A helical tyrosine, approached at both its ring and its backbone, is the landmark of this site on a DUF1330 domain-containing protein from Gammaproteobacteria. The binder is an antibody Fv. All structures and binding changes described here are computed by a model, and none is measured.

Target sequence: MNKKGYLLAELTITDPSVFYEDYMTKVKPILKKFEAKFLVATDSPEVIEGERVVPRVIFLEFSSVEKAREFYYSPEYEDIIDFRFKSSSAHLYILDGLPG

Starting design: VH: QVQLVQSGAEVKKPGASVKVSCKAFGYNFAFHAMHWVRQAPGQGLEWVGWINPYNGHTRYAQKFQGRVTMTRDTSISTAYMELSRLRSDDTAVYYCARSGHGLQPYFKSWGQGTMVTVSS VL: DIQMTQSPSSVSASVGDRVTIACQASQYVSHLLNWYQQRPGKAPQLLIYAASNLQSGVPSRFSGSGSGTDFTLTINSLQPEDFATYYCQQRSKSPWTFGGGTKLEIK

The two are predicted to dock like this:
């Protein structure tokens, strides 16, 4: 029984042109290489409690937490991560899944 | 407590090489980029390069390309910077500096600096 | 490479004064600009990241503003411990270049 790994991102896009045209076009093939599965991608998360504004949520599944780390720290991602930094602000989490 | 402890001062002759170490404490060494920044006496800060300790990948400022090598030993949480073919204008304090969260390139924690003096 | 130009190169001010330091990038850097303080004989310390966010433990008399190419560090009500050199640094594009520094001297 192998535990999955997850990446949860809370994003505010500050430059949509750079984010979608530069970052997203480059990160999609990298995510495919690392076999990431989109579980959630929404521009309108429903806030049930709390006062933090969270305009976009991305939730990715990887075969393991190690694979999620391999994606984030990969040479491929480091080459393009600055496009995300310059086009958005974010809280990113890598999470170890429960057995299951 | 995050702490970066560097090796001691070095005096070298022109043409020699120097290897400076930076031992990390208080965090997971593999998960933060390590940068090297130098400061010539009375001068400002100059970025030399960085290493991703997770995979060993490096990037150097163009003026150091071919003369600098950055490595790490994850088993002892230590980063190294080696600068070869030293010249008198390489005289500087060399700092290691840890990135912020993940690979973000802002320098949250700094070593104490290593003075490298190049003189005949 | 992105060149970072700081002005002034030095400034003298009195305790209690308000001081501003300017930093200009040769290319657009969005909000990806950091400020560091370096006291004599010490390593630099991060003050502000992403143009305006104070690093934890930094007194509220420090503030940063700007975006694009023009940035400002402001120190309100200058204290004796603020006697240092201040550097801006862009983090938009490698290499992560620094400004030339502004030396703040208390008069």
């Amino acid at each position: 029984m192998n535990k999955k790994g997850y990446l949860l991102a809370e994003l505010t896009i500050t430059d949509p042109s750079v984010f979608y045209e530069d970052y997203m076009t480059k990160v999609k093939p990298i995510l495919k290489k690392f076999e990431a599965k989109f579980l959630v991608a929404t521009d309108s998360p429903e806030v049930i409690e709390g006062e933090r504004v969270v305009p976009r949520v991305i939730f990715l599944e990887f075969s393991s937490v190690e694979k999620a780390r391999e994606f984030y720290y990969s040479p491929e991602y480091e080459d393009i991560i600055d496009f995300r930094f310059k086009s958005s602000s974010a809280h990113l989490y890598i999470l170890d899944g429960l057995p299951g | 407590q995050v702490q970066l402890v560097q090796s001691g001062a070095e005096v070298k002759k022109p043409g020699a090489s120097v290897k400076v170490s930076c031992k990390a404490f208080g965090y997971n060494f593999a998960f933060h980029a390590m940068h090297w920044v130098r400061q010539a006496p009375g001068q400002g800060l100059e970025w030399v390069g960085w290493i991703n300790p997770y995979n060993g990948h490096t990037r150097y400022a163009q003026k150091f390309q071919g003369r600098v090598t950055m490595t790490r030993d994850t088993s002892i949480s230590t980063a190294y910077m080696e600068l070869s073919r030293l010249r008198s204008d390489d005289t500087a304090v060399y700092y290691c500096a840890r990135s912020g969260h993940g690979l973000q390139p802002y320098f949250k924690s700094w070593g104490q600096g290593t003075m490298v003096t190049v003189s005949s | 490479d992105i060149q970072m130009t700081q002005s002034p190169s030095s400034v003298s001010a009195s305790v209690g004064d308000r001081v501003t330091i300017a930093c200009q990038a040769s290319q657009y850097v969005s909000h990806l600009l950091n400020w560091y303080q370096q006291r004599p004989g010490k390593a630099p310390q991060l003050l502000i990241y992403a143009a305006s966010n104070l690093q934890s433990g930094v007194p509220s008399r420090f503030s940063g503003s700007g975006s694009g190419t023009d940035f400002t560090l402001t120190i309100n009500s200058l204290q004796p411990e603020d006697f240092a050199t201040y550097y801006c640094q862009q983090r938009s594009k490698s290499p992560w270049t620094f400004g030339g520094g502004t030396k703040l001297e208390i008069k």

Residues are numbered sequentially along each chain, without an antibody numbering scheme. Each design is made from, and compared with, the best so far, called the reference.

What does heavy-chain N52G do in CDR-H2?

The modelled interaction gets weaker. The asparagine hydrogen bonds to target E78 and to the backbone of Y73, the landmark tyrosine. Glycine has no side chain to make those bonds, a likely cause, though the new pose is uncertain.

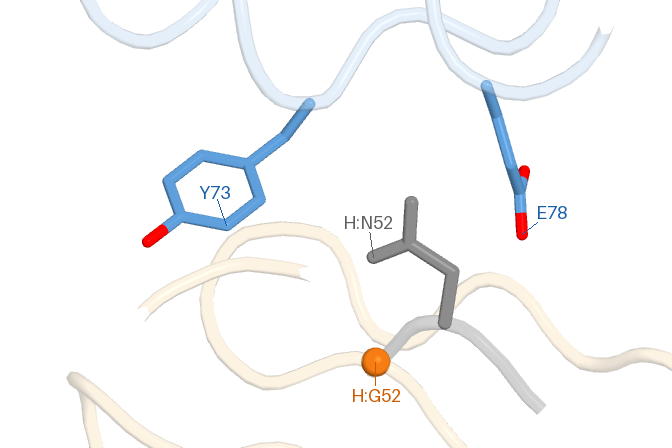
Heavy-chain N52G near target Y73 and E78, with the old side chain gray, the new residue orange and the target's residues blue. Throughout, dashed lines are the polar contacts of just the one model drawn; the description keeps to bonds found in a majority of the models.

How does heavy-chain N52Y fare together with light-chain S30D?

This design is predicted to bind far more weakly. It replaces both that asparagine and a CDR-L1 serine that hydrogen bonds to the backbone of target K86. No reliable pose emerges, and the effects of added bulk and added charge cannot be separated.

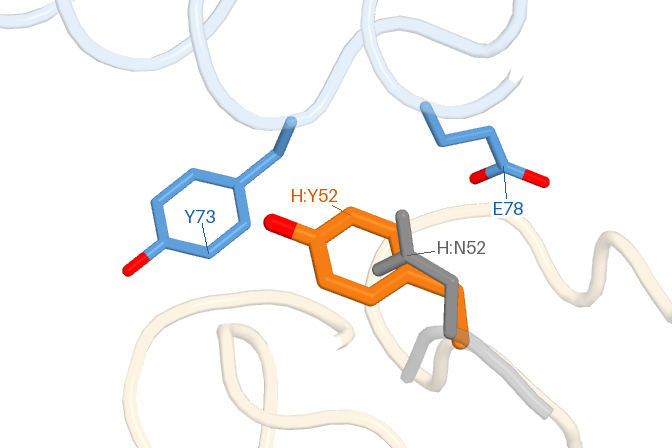
Heavy-chain N52Y, overlaid on the reference pose beside target Y73 and E78.

What about heavy-chain F31M with heavy-chain Y54S?

Predicted binding falls sharply. The original rings, in CDR-H1 and CDR-H2, both rest against target R69 and Y73, and the heavy-chain F31 backbone hydrogen bonds to that tyrosine. Losing broad aromatic surfaces is a plausible cost, but the pose is unsettled and neither mutation is isolated.

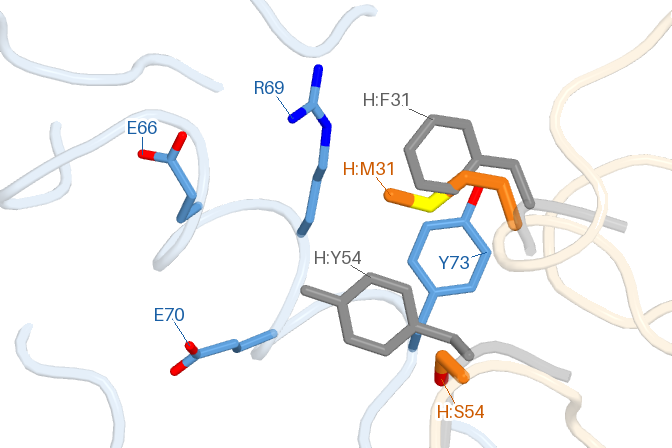
Heavy-chain F31M and Y54S on the reference pose, with target E66, R69, E70 and Y73.

What happens with heavy-chain N52I?

The modelled interaction gets stronger, and this design becomes the reference. Isoleucine trades the asparagine's hydrogen bonds for packing against target Y73. Nearby, heavy-chain H57 gains contact with target P75, and heavy-chain R59 adds a salt bridge to target E78. Compact nonpolar packing, with these neighbouring gains, seems to outweigh the lost bonds.

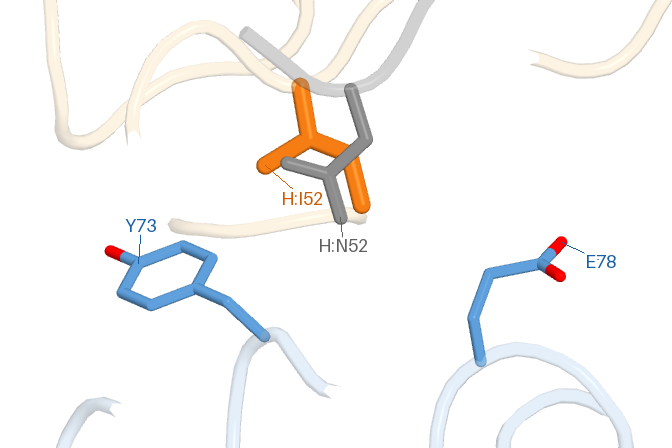
Heavy-chain N52I beside target Y73 and E78.

How does heavy-chain G102W in CDR-H3 compare?

It is predicted to bind much more weakly. The glycine only grazes target Y72, and the tryptophan version cannot be placed with confidence. There may be no room for a large ring, or the loop may need glycine's backbone freedom.

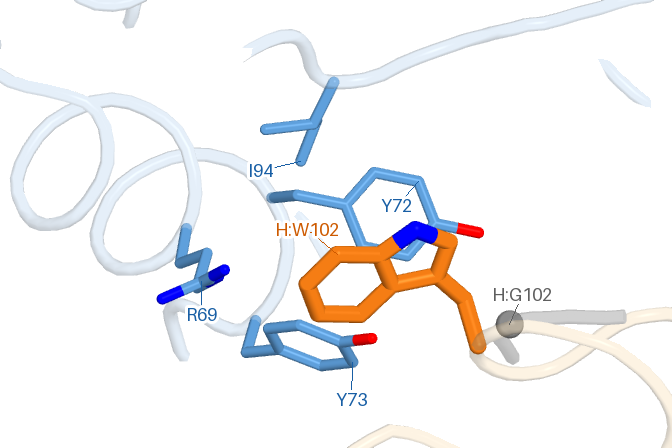
Heavy-chain G102W on the reference pose, among target R69, Y72, Y73 and I94.

What follows from pairing heavy-chain F31L and I52N?

The modelled interaction gets far weaker, with no dependable pose. Restoring asparagine undoes the earlier gain, which probably explains part of the drop. Leucine may also cover target R69 and Y73 less well than a flat phenylalanine ring, but its share is unknown.

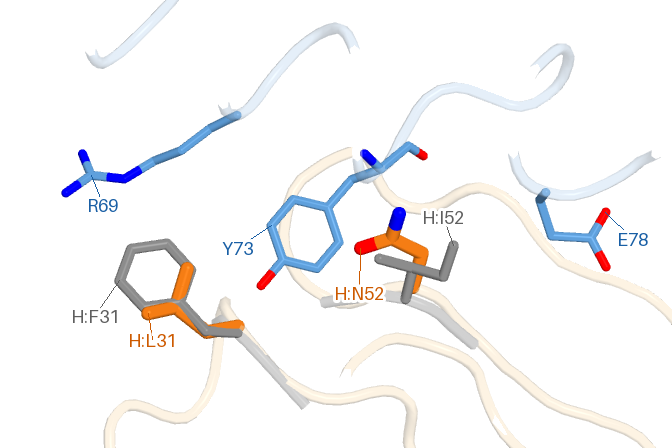
Heavy-chain F31L and I52N, drawn on the reference pose with target R69, Y73 and E78.

And heavy-chain R59Y with heavy-chain L103F?

A large loss of binding is predicted. The CDR-H2 arginine forms salt bridges with target E78 and D79. The CDR-H3 leucine nestles against target Y72, Y73, E78 and I81, its backbone hydrogen bonding to Y72. Tyrosine removes the charge and phenylalanine may crowd that niche, but with the geometry uncertain, either could be responsible.

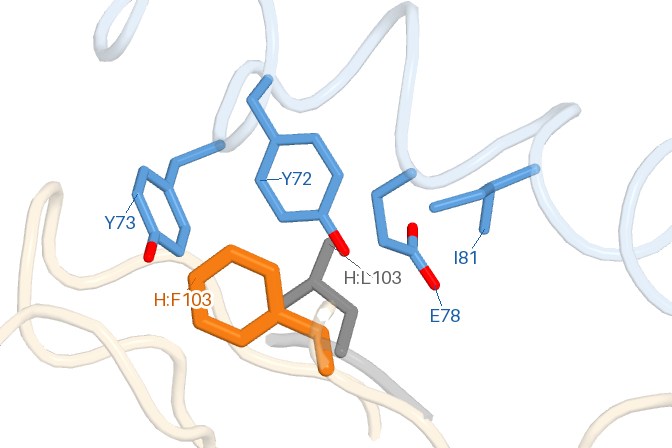
Heavy-chain L103F on the reference pose, with target Y72, Y73, E78 and I81.

Where does heavy-chain G102F lead?

Predicted binding is much weaker. Glycine's glancing contact with target Y72 gives way to an ill-defined pose. As with tryptophan, this suggests that a lightly contacting position need not have space to spare.

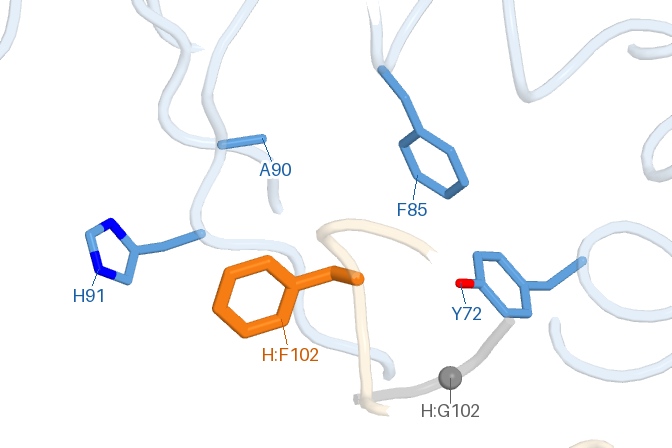
Heavy-chain G102F, overlaid on the reference pose near target Y72, F85, A90 and H91.

What does light-chain S92Y do in CDR-L3?

The modelled interaction weakens greatly. In the reference, this serine hydrogen bonds to target K86. Tyrosine carries its hydroxyl much farther out, on a bulky ring that may not fit, although no trustworthy structure shows this.

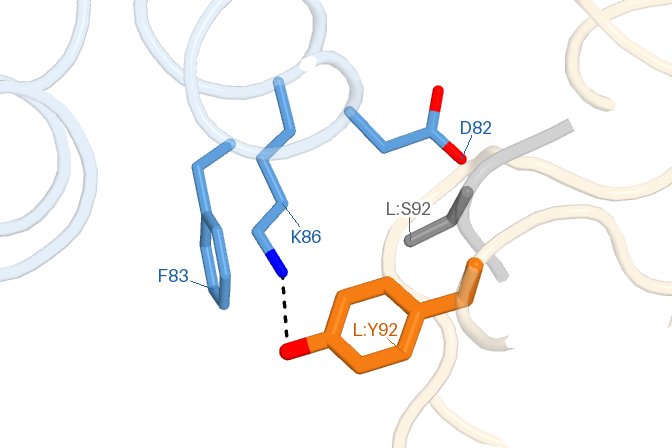
Light-chain S92Y near target D82, F83 and K86.

How does heavy-chain P105V fare in CDR-H3?

The design is predicted to bind more weakly. Proline lies against the ring of target F85, whereas valine keeps no consistent contact with the target. Proline's rigidity may also help to shape the loop.

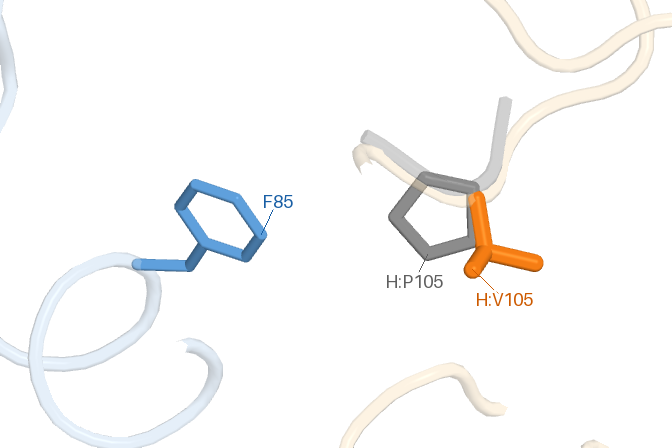
Heavy-chain P105V beside target F85.

What comes of light-chain W96Y in CDR-L3?

This design is predicted to bind more tightly and is carried forward as the reference. Tryptophan only brushes target D82, while tyrosine hydrogen bonds to it, and light-chain R91 gains a salt bridge to the same aspartate. A hydroxyl donor and a positive charge both suit a carboxylate, which may explain the gain.

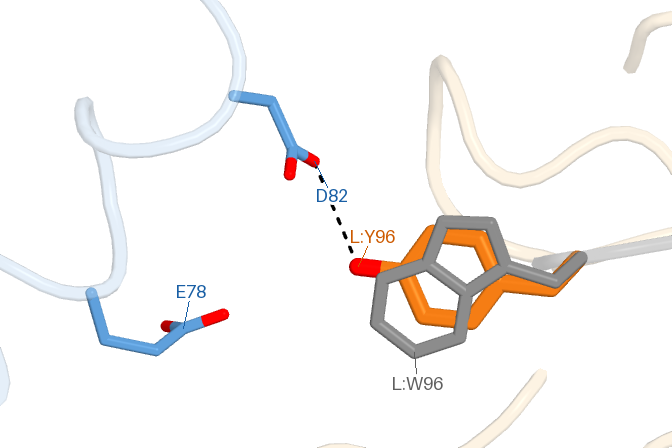
Light-chain W96Y with target E78 and D82.

What is the effect of heavy-chain I52L?

The modelled interaction gets far weaker. Isoleucine sits against target Y73, but its isomer yields no reliable pose. Because leucine branches one carbon farther from the backbone, the position appears to depend on shape as well as hydrophobicity.

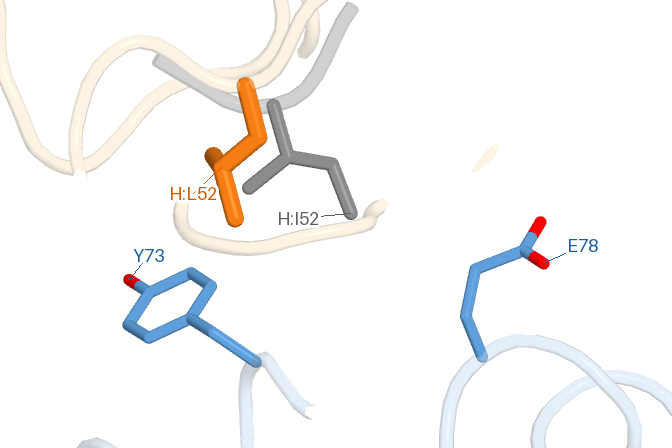
Heavy-chain I52L near target Y73 and E78.

How about heavy-chain H57R in CDR-H2?

Predicted binding drops steeply. Histidine presses against target P75 and E78 and hydrogen bonds to the latter. Arginine's placement is uncertain, but its long, flexible side chain may be unable to reproduce that compact fit, despite a charge that complements glutamate.

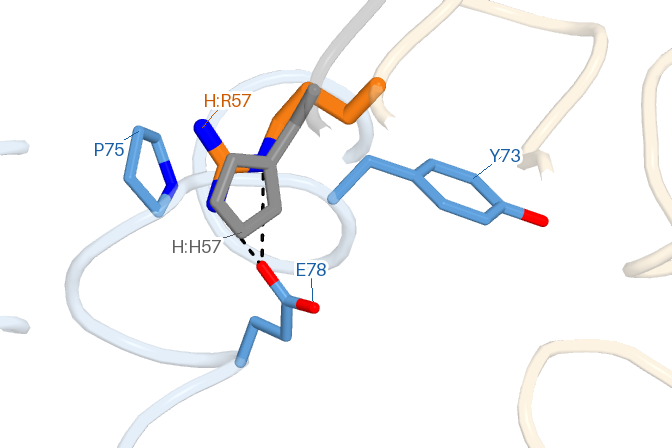
Heavy-chain H57R with target Y73, P75 and E78.

What does heavy-chain P105V do now that light-chain Y96 is present?

Again the modelled interaction gets weaker. Valine loses proline's hold on target F85, and the salt bridge from light-chain R91 to target D82 disappears. Heavy-chain Q104 picks up contact with target F85, apparently without making up the difference.

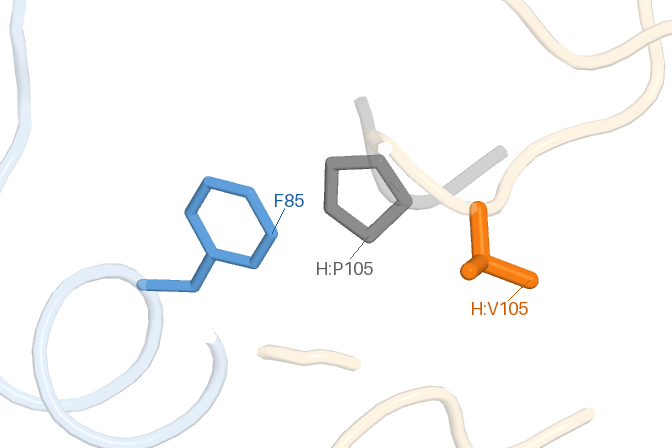
Heavy-chain P105V and target F85.

What happens with light-chain S92T?

Predicted binding stays about the same, so the reference is kept. Here the serine only skims target D82 and K86, and threonine skims D82 alone. The position seems to tolerate a small hydroxyl side chain far better than the earlier tyrosine.

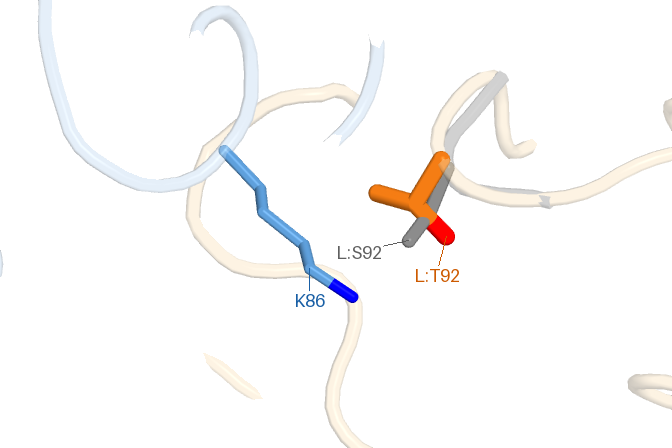
Light-chain S92T beside target K86.

How does heavy-chain Y54T compare?

It is predicted to bind far more weakly. The tyrosine lies across target R69 and Y73, and threonine is probably too short to do so, though its pose is unresolved. This single mutation shows that the position matters even with heavy-chain F31 intact.

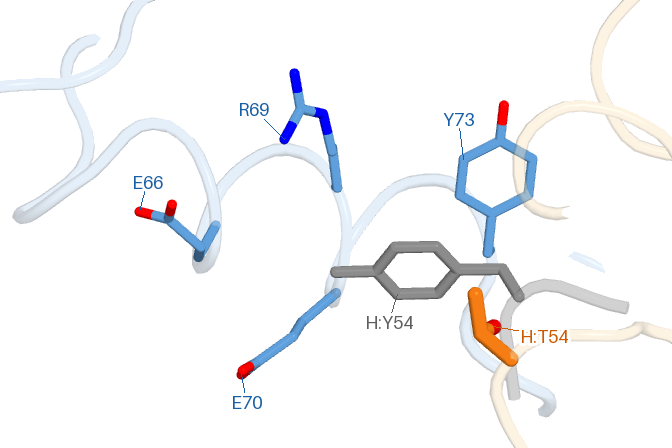
Heavy-chain Y54T on the reference pose, near target E66, R69, E70 and Y73.

What do heavy-chain H101N and light-chain R91G do together?

The modelled interaction gets much stronger, making this design the reference. In CDR-H3, asparagine grazes target Y72 just as histidine does. In CDR-L3, glycine makes no lasting contact, and target D82 loses both the arginine's salt bridge and the hydrogen bond from light-chain Y96. Meanwhile, heavy-chain I52 and L103 gain packing against target E78, and heavy-chain Q104 against target F85. The loops may settle more closely, but the contacts do not fully explain so large a gain, and neither mutation can be credited alone.

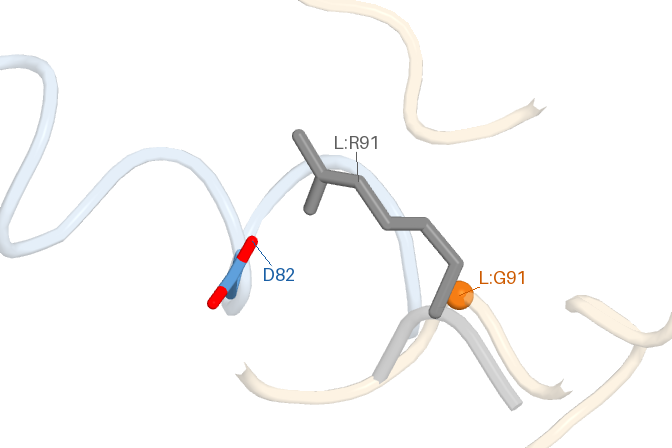
Light-chain R91G near target D82.

Which design is best overall?

The one carrying heavy-chain N52I and H101N with light-chain R91G and W96Y. It is predicted to bind far more tightly than the start, through a confidently modelled interface.

Final design: VH: QVQLVQSGAEVKKPGASVKVSCKAFGYNFAFHAMHWVRQAPGQGLEWVGWIIPYNGHTRYAQKFQGRVTMTRDTSISTAYMELSRLRSDDTAVYYCARSGNGLQPYFKSWGQGTMVTVSS VL: DIQMTQSPSSVSASVGDRVTIACQASQYVSHLLNWYQQRPGKAPQLLIYAASNLQSGVPSRFSGSGSGTDFTLTINSLQPEDFATYYCQQGSKSPYTFGGGTKLEIK

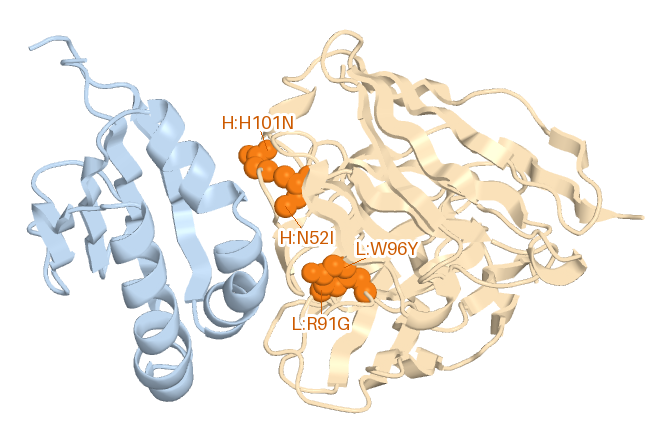
The whole final complex, with the target pale blue, the binder pale orange and the side chains that differ from the start as orange spheres.

What does this target want from a binder?

Around target R69 and Y73, the predictions favor aromatic rings at heavy-chain 54 and probably 31, with isoleucine at heavy-chain 52. Target E78 and D79 are met by heavy-chain H57 and R59, supplying a compact hydrogen-bonding ring and a positive charge. Heavy-chain L103 and P105 provide nonpolar packing across target Y72, I81 and F85. Heavy-chain W50, N55 and Q104 and light-chain S30 and L32 also make contact, though none is varied alone.

The predictions also favor glycine at heavy-chain 102, a small side chain at light-chain 92, tyrosine at light-chain 96, and heavy-chain N101 paired with light-chain G91, even at the cost of polar bonds to target D82. They disfavor large rings at heavy-chain 102 or light-chain 92, shortening heavy-chain Y54, and swaps that keep the general chemistry but alter the shape, such as heavy-chain I52L and P105V.